# Nanobody mutations against a DUF3592 domain-containing protein

The target is a DUF3592 domain-containing protein from Xanthomonadaceae.

Target sequence: MIFLGKPTRAKNALFAALCFLLSGMMFYSWAMFEGIPARTELRPASGRVTWVQDGKYGIKFALDGVPKSFDYASKGNAMGLVHDALSRPDRPVVTVLYDPSNPGGPIYSKDIYYGVFELSIAGKPFRSHVEIAEAWQTDENLAVWLGSFFVLGGIYLAWAAFHNRGAT

Starting nanobody, numbered sequentially along the chain: QVQLQESGGGLVQPGGSLRLSCAASGSFFSFTVLGWYRQTPGNQRELVATIENDGNVDYADSLKGRFTISRENAENTVYLQMNSLKPEDTAIYYCKYPDPFFKHLGKPYWGQGTQVTVSS

Modelled complex:
Amino acid sequence: MIFLGKPTRAKNALFAALCFLLSGMMFYSWAMFEGIPARTELRPASGRVTWVQDGKYGIKFALDGVPKSFDYASKGNAMGLVHDALSRPDRPVVTVLYDPSNPGGPIYSKDIYYGVFELSIAGKPFRSHVEIAEAWQTDENLAVWLGSFFVLGGIYLAWAAFHNRGAT
Amino acid sequence: QVQLQESGGGLVQPGGSLRLSCAASGSFFSFTVLGWYRQTPGNQRELVATIENDGNVDYADSLKGRFTISRENAENTVYLQMNSLKPEDTAIYYCKYPDPFFKHLGKPYWGQGTQVTVSS
């Protein structure tokens, strides 16, 4: 429960509404998730890593001889392993499957990044299409748990506002 | 609201040619990447070609040299020139435009599809 000062009937009602809004957004995200692109919709690219940039929402990187930049999304628990593999000082050849039809990037920048949905390092599979699909699904399933948490919190705060339990 | 219309499909003999076109209406944004895909019954949709707004192209490996993608940015139109057609090219061909505002956060626009049939 987050308070901006003393709990009151009005603040409890406001926070209840915010909890229900957040819950709705999380259930909507889960319900609208259609999975990652099929492997037949993806293209391969190979090269040695030229740069890696860590971010909160993914790992940006580029490959030597490839005029495109890539984004490995922050899904599941593999982000650290992928970062370490892309940052290896021996610079192995990396092969990715990326979605060429749906580029991303910051709205304030002209930089374009293509999503990566399979990753091989030095000719060996590292993150398969199935593993990445499962990671994306797992993160969307987490939204159901968080949404349920906010529903319960919202019910409590609405009940407290109705019975004046937070007011003093 | 963007609506896509494919045209140019039809029945053709092996070795023949067709030119597909896809036009977007109802959008005042330019699109970064335009694409063509194809699908046969019982199979997943597969990439044929993409073209960026700077003209950079990408083709599926098995189709390189036979198919040519091009675009006209002023009218948000993408073309697919298909030459040396084979019976295995028989499929429904779809154009794909990314969401012009939400990009990868939005749902892409798919055309209704145009049938290409290459008779043996």

All structures and binding changes here are computed predictions, not experimental observations.

## Design 1

Problem: Would the E52Y variant be predicted to engage the target better than the starting nanobody?

Solution: No, the starting nanobody is predicted to bind better and stays. Its E52, in CDR2, forms a salt bridge with target K68 and a hydrogen bond with target Y114. The tyrosine variant cannot be placed reliably on the target, so its contacts are unknown, but the ring may be too bulky here.

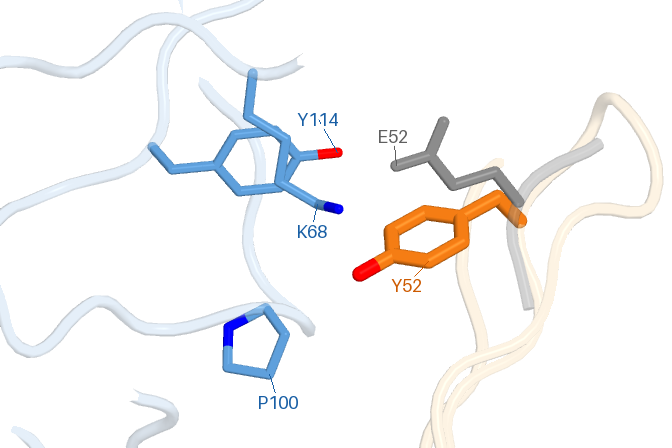
E52Y near target K68, P100 and Y114, with the old side chain gray, the new one orange and target residues blue. Throughout, dashed lines are the polar contacts of just the one model drawn; only those that persist from model to model count as bonds in the text.

## Design 2

Problem: Is V33K predicted to strengthen or weaken binding?

Solution: It is predicted to weaken it greatly, and is dropped. Binder V33, in CDR1, rests against target S101 and P103. With lysine, no dependable binding arrangement emerges. A long, charged side chain probably fits poorly where compact valine meets the proline ring.

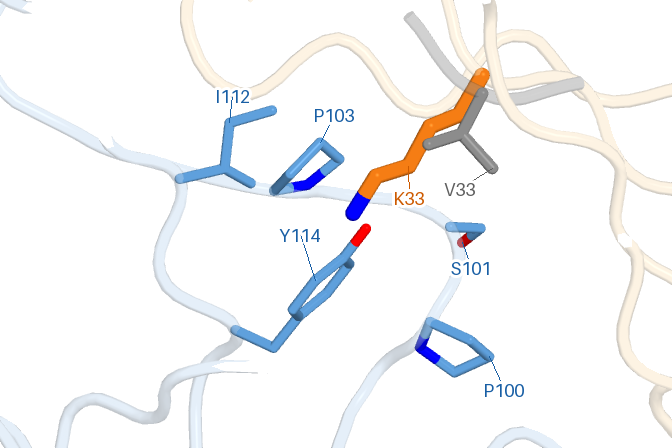
V33K, overlaid on the earlier design's pose, near target P100, S101, P103, I112 and Y114.

## Design 3

Problem: Is the target expected to be bound less tightly after E52T?

Solution: No, more tightly in the prediction, making this the best design so far. Threonine gives up the salt bridge to target K68 and only grazes target Y114. Binder D58 now pairs with K68 and rests on target P100, although binder K96 and H104 lose packing against target S101 and G104, respectively. A small residue at 52 may let D58 take over the lysine, which would fit threonine succeeding where tyrosine does not.

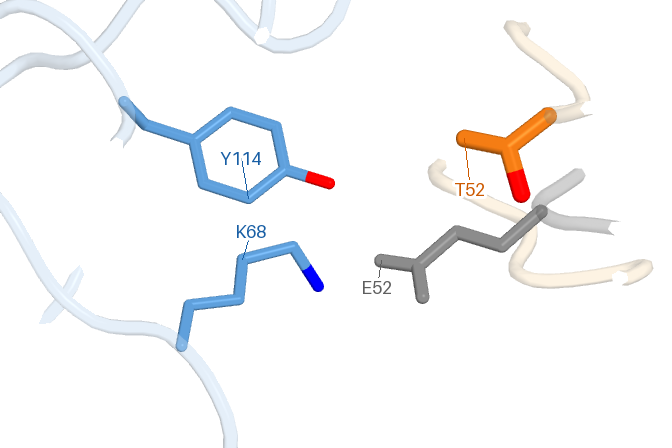
E52T near target K68 and Y114.

## Design 4

Problem: What does V33Y do to the binder's predicted affinity?

Solution: It lowers it sharply in the model, so valine stays. An aromatic ring can pack well against proline, yet replacing the valine that touches target S101 and P103 leaves the complex without a trustworthy geometry. Tyrosine and lysine are both larger than valine, suggesting limited room.

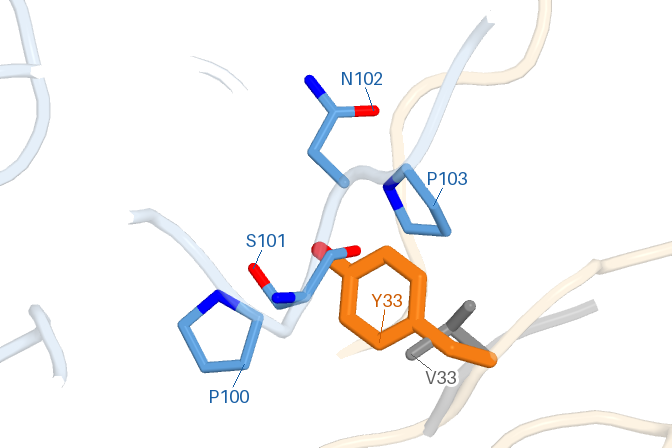
V33Y, overlaid on the earlier design's pose, near target P100, S101, N102 and P103.

## Design 5

Problem: Relative to the best design so far, would V33F+D58Y be expected to raise or lower binding?

Solution: Lower it, most likely by a wide margin, and neither mutation is kept. Binder V33 packs against target S101 and P103. Binder D58, in CDR2, forms salt bridges with target R43 and K68, hydrogen-bonds to Y98 and touches P100. The double mutant cannot be positioned with confidence. Crowding at 33 and lost charge at 58 are both plausible causes, and this design cannot separate them.

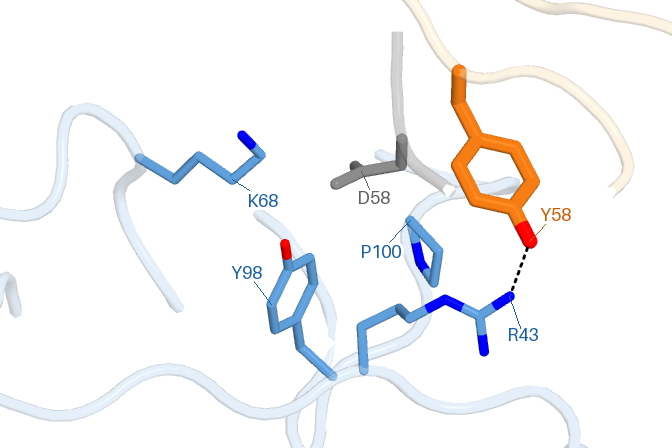
D58Y near target R43, K68, Y98 and P100.

## Design 6

Problem: What does N56D do to predicted binding?

Solution: Nothing notable; predicted binding holds steady, and N56 stays. This CDR2 asparagine only brushes target Y114, and aspartate finds no lasting partner. Binder Y37 gains packing against target S101, while binder D58 loses it against target P100. Position 56 seems too peripheral for the added charge to help.

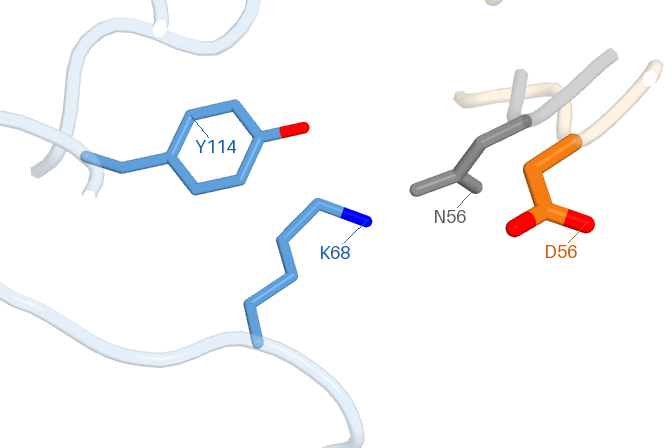
N56D near target K68 and Y114.

## Design 7

Problem: With T52 in place, would the V33K variant be preferred in the prediction over the best design so far?

Solution: No, the best design so far is predicted to bind far better and stays. Replacing the valine against target S101 and P103 again yields no reliable complex. Lysine's apparent misfit persists whether binder position 52 holds glutamate or threonine.

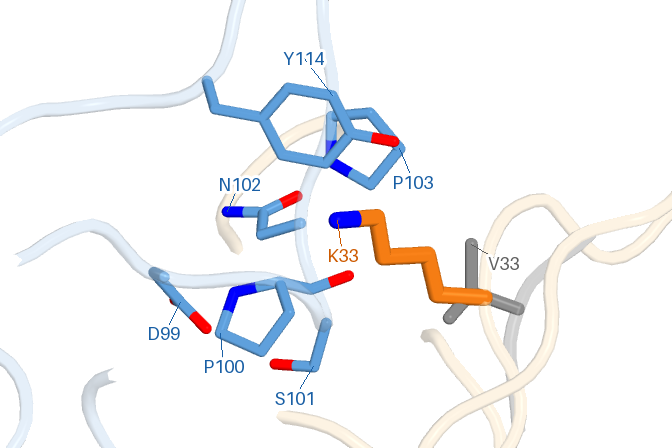
V33K, overlaid on the earlier design's pose, near target D99, P100, S101, N102, P103 and Y114.

## Design 8

Problem: Is D58E predicted to strengthen or weaken binding?

Solution: Neither; predicted binding stays about the same, and D58 remains. Glutamate preserves the salt bridges to target R43 and K68 and the hydrogen bond to target Y98, losing the packing against P100. The carboxylate appears to matter more than the length of the chain carrying it.

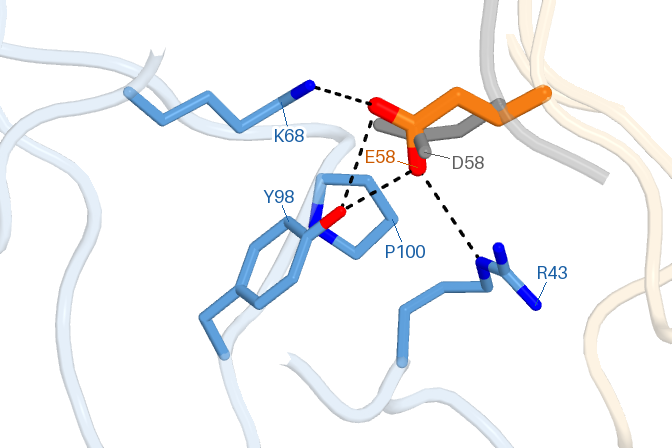
D58E near target R43, K68, Y98 and P100.

## Design 9

Problem: Is the target expected to be bound less tightly after G106N?

Solution: No, it is predicted to be bound more tightly, and E52T+G106N becomes the best design so far. Binder G106, in CDR3, has no persistent target contact. Asparagine hydrogen-bonds to the backbone of target G35 and packs against P37. Its neighbours engage too: binder K103 hydrogen-bonds to the backbone of target P103, binder H104 hydrogen-bonds to target S29, and binder L105 packs against target M32. The amide may help seat the whole loop.

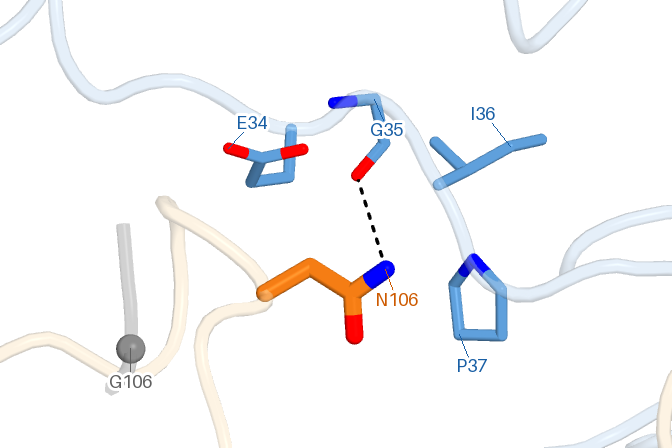
G106N, with the old binder overlaid on the new pose, near target E34, G35, I36 and P37.

## Design 10

Problem: What does L105Y do to the binder's modelled affinity?

Solution: It lowers the modelled affinity, so leucine stays. Binder L105, in CDR3, packs against target S29, M32 and F33, and its backbone hydrogen-bonds to that of E34. Tyrosine lies against target W136 instead, and the hydrogen bonds just gained by binder K103, H104 and N106 disappear. Accommodating the hydroxyl-bearing ring probably shifts the loop.

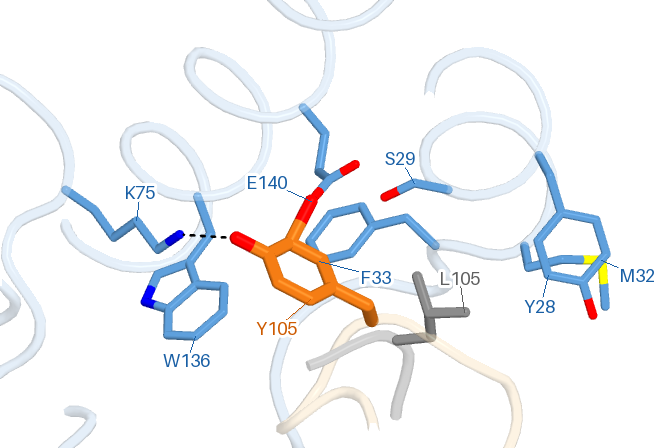
L105Y near target Y28, S29, M32, F33, K75, W136 and E140.

## Design 11

Problem: Relative to the best design so far, would P98V+K103R be expected to raise or lower binding?

Solution: Raise it, most likely, and both CDR3 mutations are carried forward. Binder P98 scarcely reaches target S101 and N102, whereas valine packs against N102.

Binder K103 touches target N102 and hydrogen-bonds to the backbone of target P103. Arginine, with its broad hydrogen-donating tip, instead bonds to the backbones of target N102 and Y113 and packs along target N102, P103 and G104. Its own backbone also bonds to N102.

Binder K96 regains packing against target S101, while binder H104 loses its bond to target S29 and binder L105 leaves target M32 and F33. A closer fit around target N102 may explain the gain, but this design credits neither mutation alone.

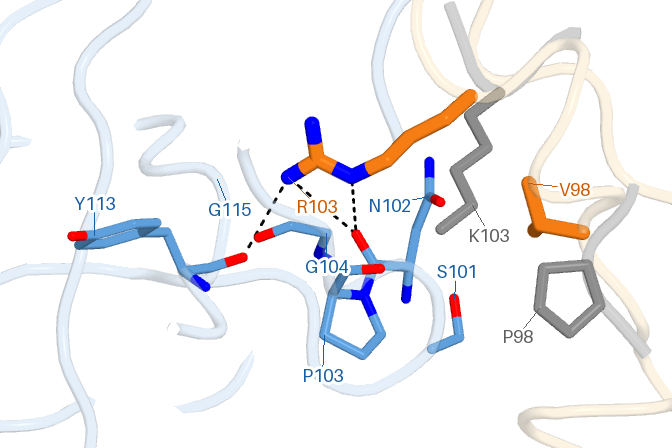
P98V+K103R near target S101, N102, P103, G104, Y113 and G115.

## Design 12

Problem: What does D58Q do to computed binding?

Solution: It weakens computed binding severely and is discarded. Glutamine keeps the hydrogen bond to target Y98 and the packing against target P100, but cannot form the salt bridges to R43 and K68. Binder E46 also loses contact with target T40. Since similarly sized glutamate is tolerated, the missing negative charge is the likely cause.

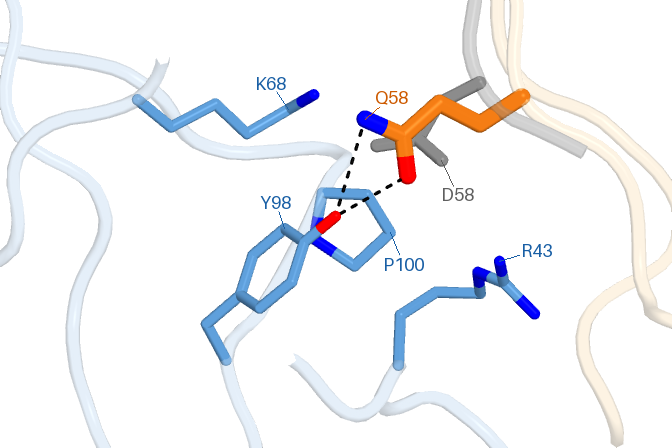
D58Q near target R43, K68, Y98 and P100.

## Design 13

Problem: Would the L105F variant be predicted to engage the target better than the best design so far?

Solution: No; neither is predicted to bind better, so L105 stays. Leucine now packs only against target S29, and phenylalanine does the same. A ring is therefore not always harmful here. Tyrosine's penalty may reflect its hydroxyl, or the more extensive leucine contacts it disrupts in that earlier design.

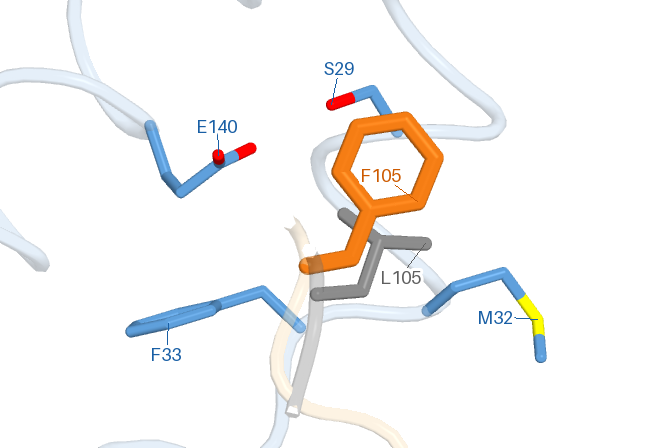
L105F near target S29, M32, F33 and E140.

## Design 14

Problem: Is R103S predicted to strengthen or weaken binding?

Solution: Neither; predicted binding is about level, and R103 is retained. Serine keeps the hydrogen bond from the binder's backbone to target N102, but loses arginine's packing and its bonds to the backbones of target N102 and Y113. The contacts do not explain why this costs so little. The arginine side chain appears dispensable, which hints that P98V matters in the earlier pair, though it is never tested alone.

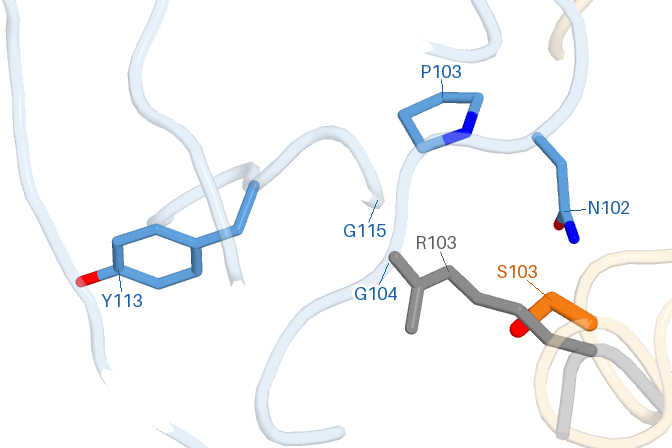
R103S near target N102, P103, G104, Y113 and G115.

## Design 15

Problem: With the CDR3 mutations in place, is the target expected to be bound less tightly after D58E?

Solution: No, about equally tightly in the prediction, so D58 stays. Glutamate again keeps the salt bridges to target R43 and K68 and the hydrogen bond to target Y98, now packing against Y98 instead of R43 and P100. Binder R103 bonds to target N102 through its side chain in place of its backbone. Either acid seems to satisfy this positively charged patch.

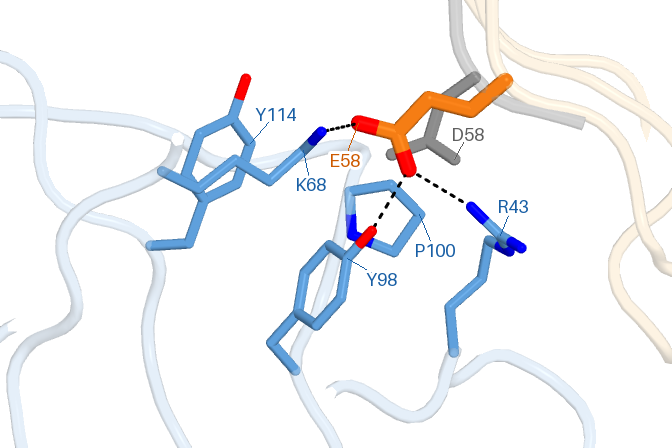
D58E near target R43, K68, Y98, P100 and Y114.

## What the predictions favor

The best design overall carries E52T+P98V+K103R+G106N. It is predicted to bind far better than the starting nanobody, with moderate confidence in the modelled interface.

Final sequence: QVQLQESGGGLVQPGGSLRLSCAASGSFFSFTVLGWYRQTPGNQRELVATITNDGNVDYADSLKGRFTISRENAENTVYLQMNSLKPEDTAIYYCKYVDPFFRHLNKPYWGQGTQVTVSS

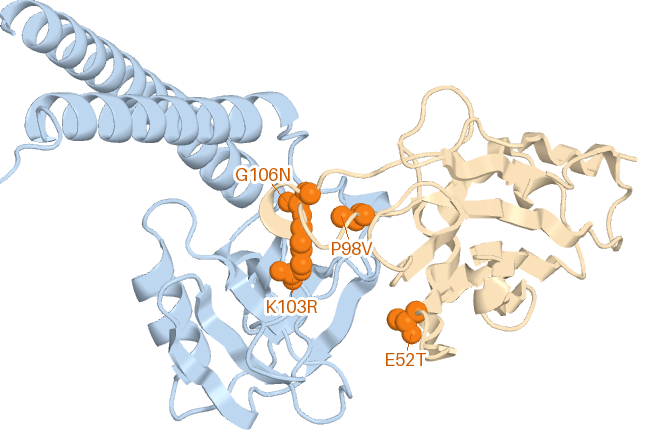
The whole final complex, with the target pale blue, the binder pale orange and side chains that differ from the start as orange spheres.

The predictions favor an acid at binder position 58, facing target R43, K68 and Y98, and compact valine at 33, against target S101 and P103. They prefer small threonine at 52, despite the salt bridge it gives up, and asparagine at 106, beside target P37. Binder V98 and R103 help as a pair near target N102, although serine serves about as well at 103. Leucine or phenylalanine suits 105, and an acid at 56 adds nothing.

Framework residues also carry the modelled interface, though no design tests them. Binder R45, E46 and L47 contact target T40, binder Y37 packs against target E41, and binder D61 pairs with target R43. In CDR3, K96 pairs with target E41 and K107 with target E34.

Above all, the predictions argue against removing the charge at binder position 58 or placing larger residues such as lysine or tyrosine at 33. They also disfavor tyrosine at 52 and 105.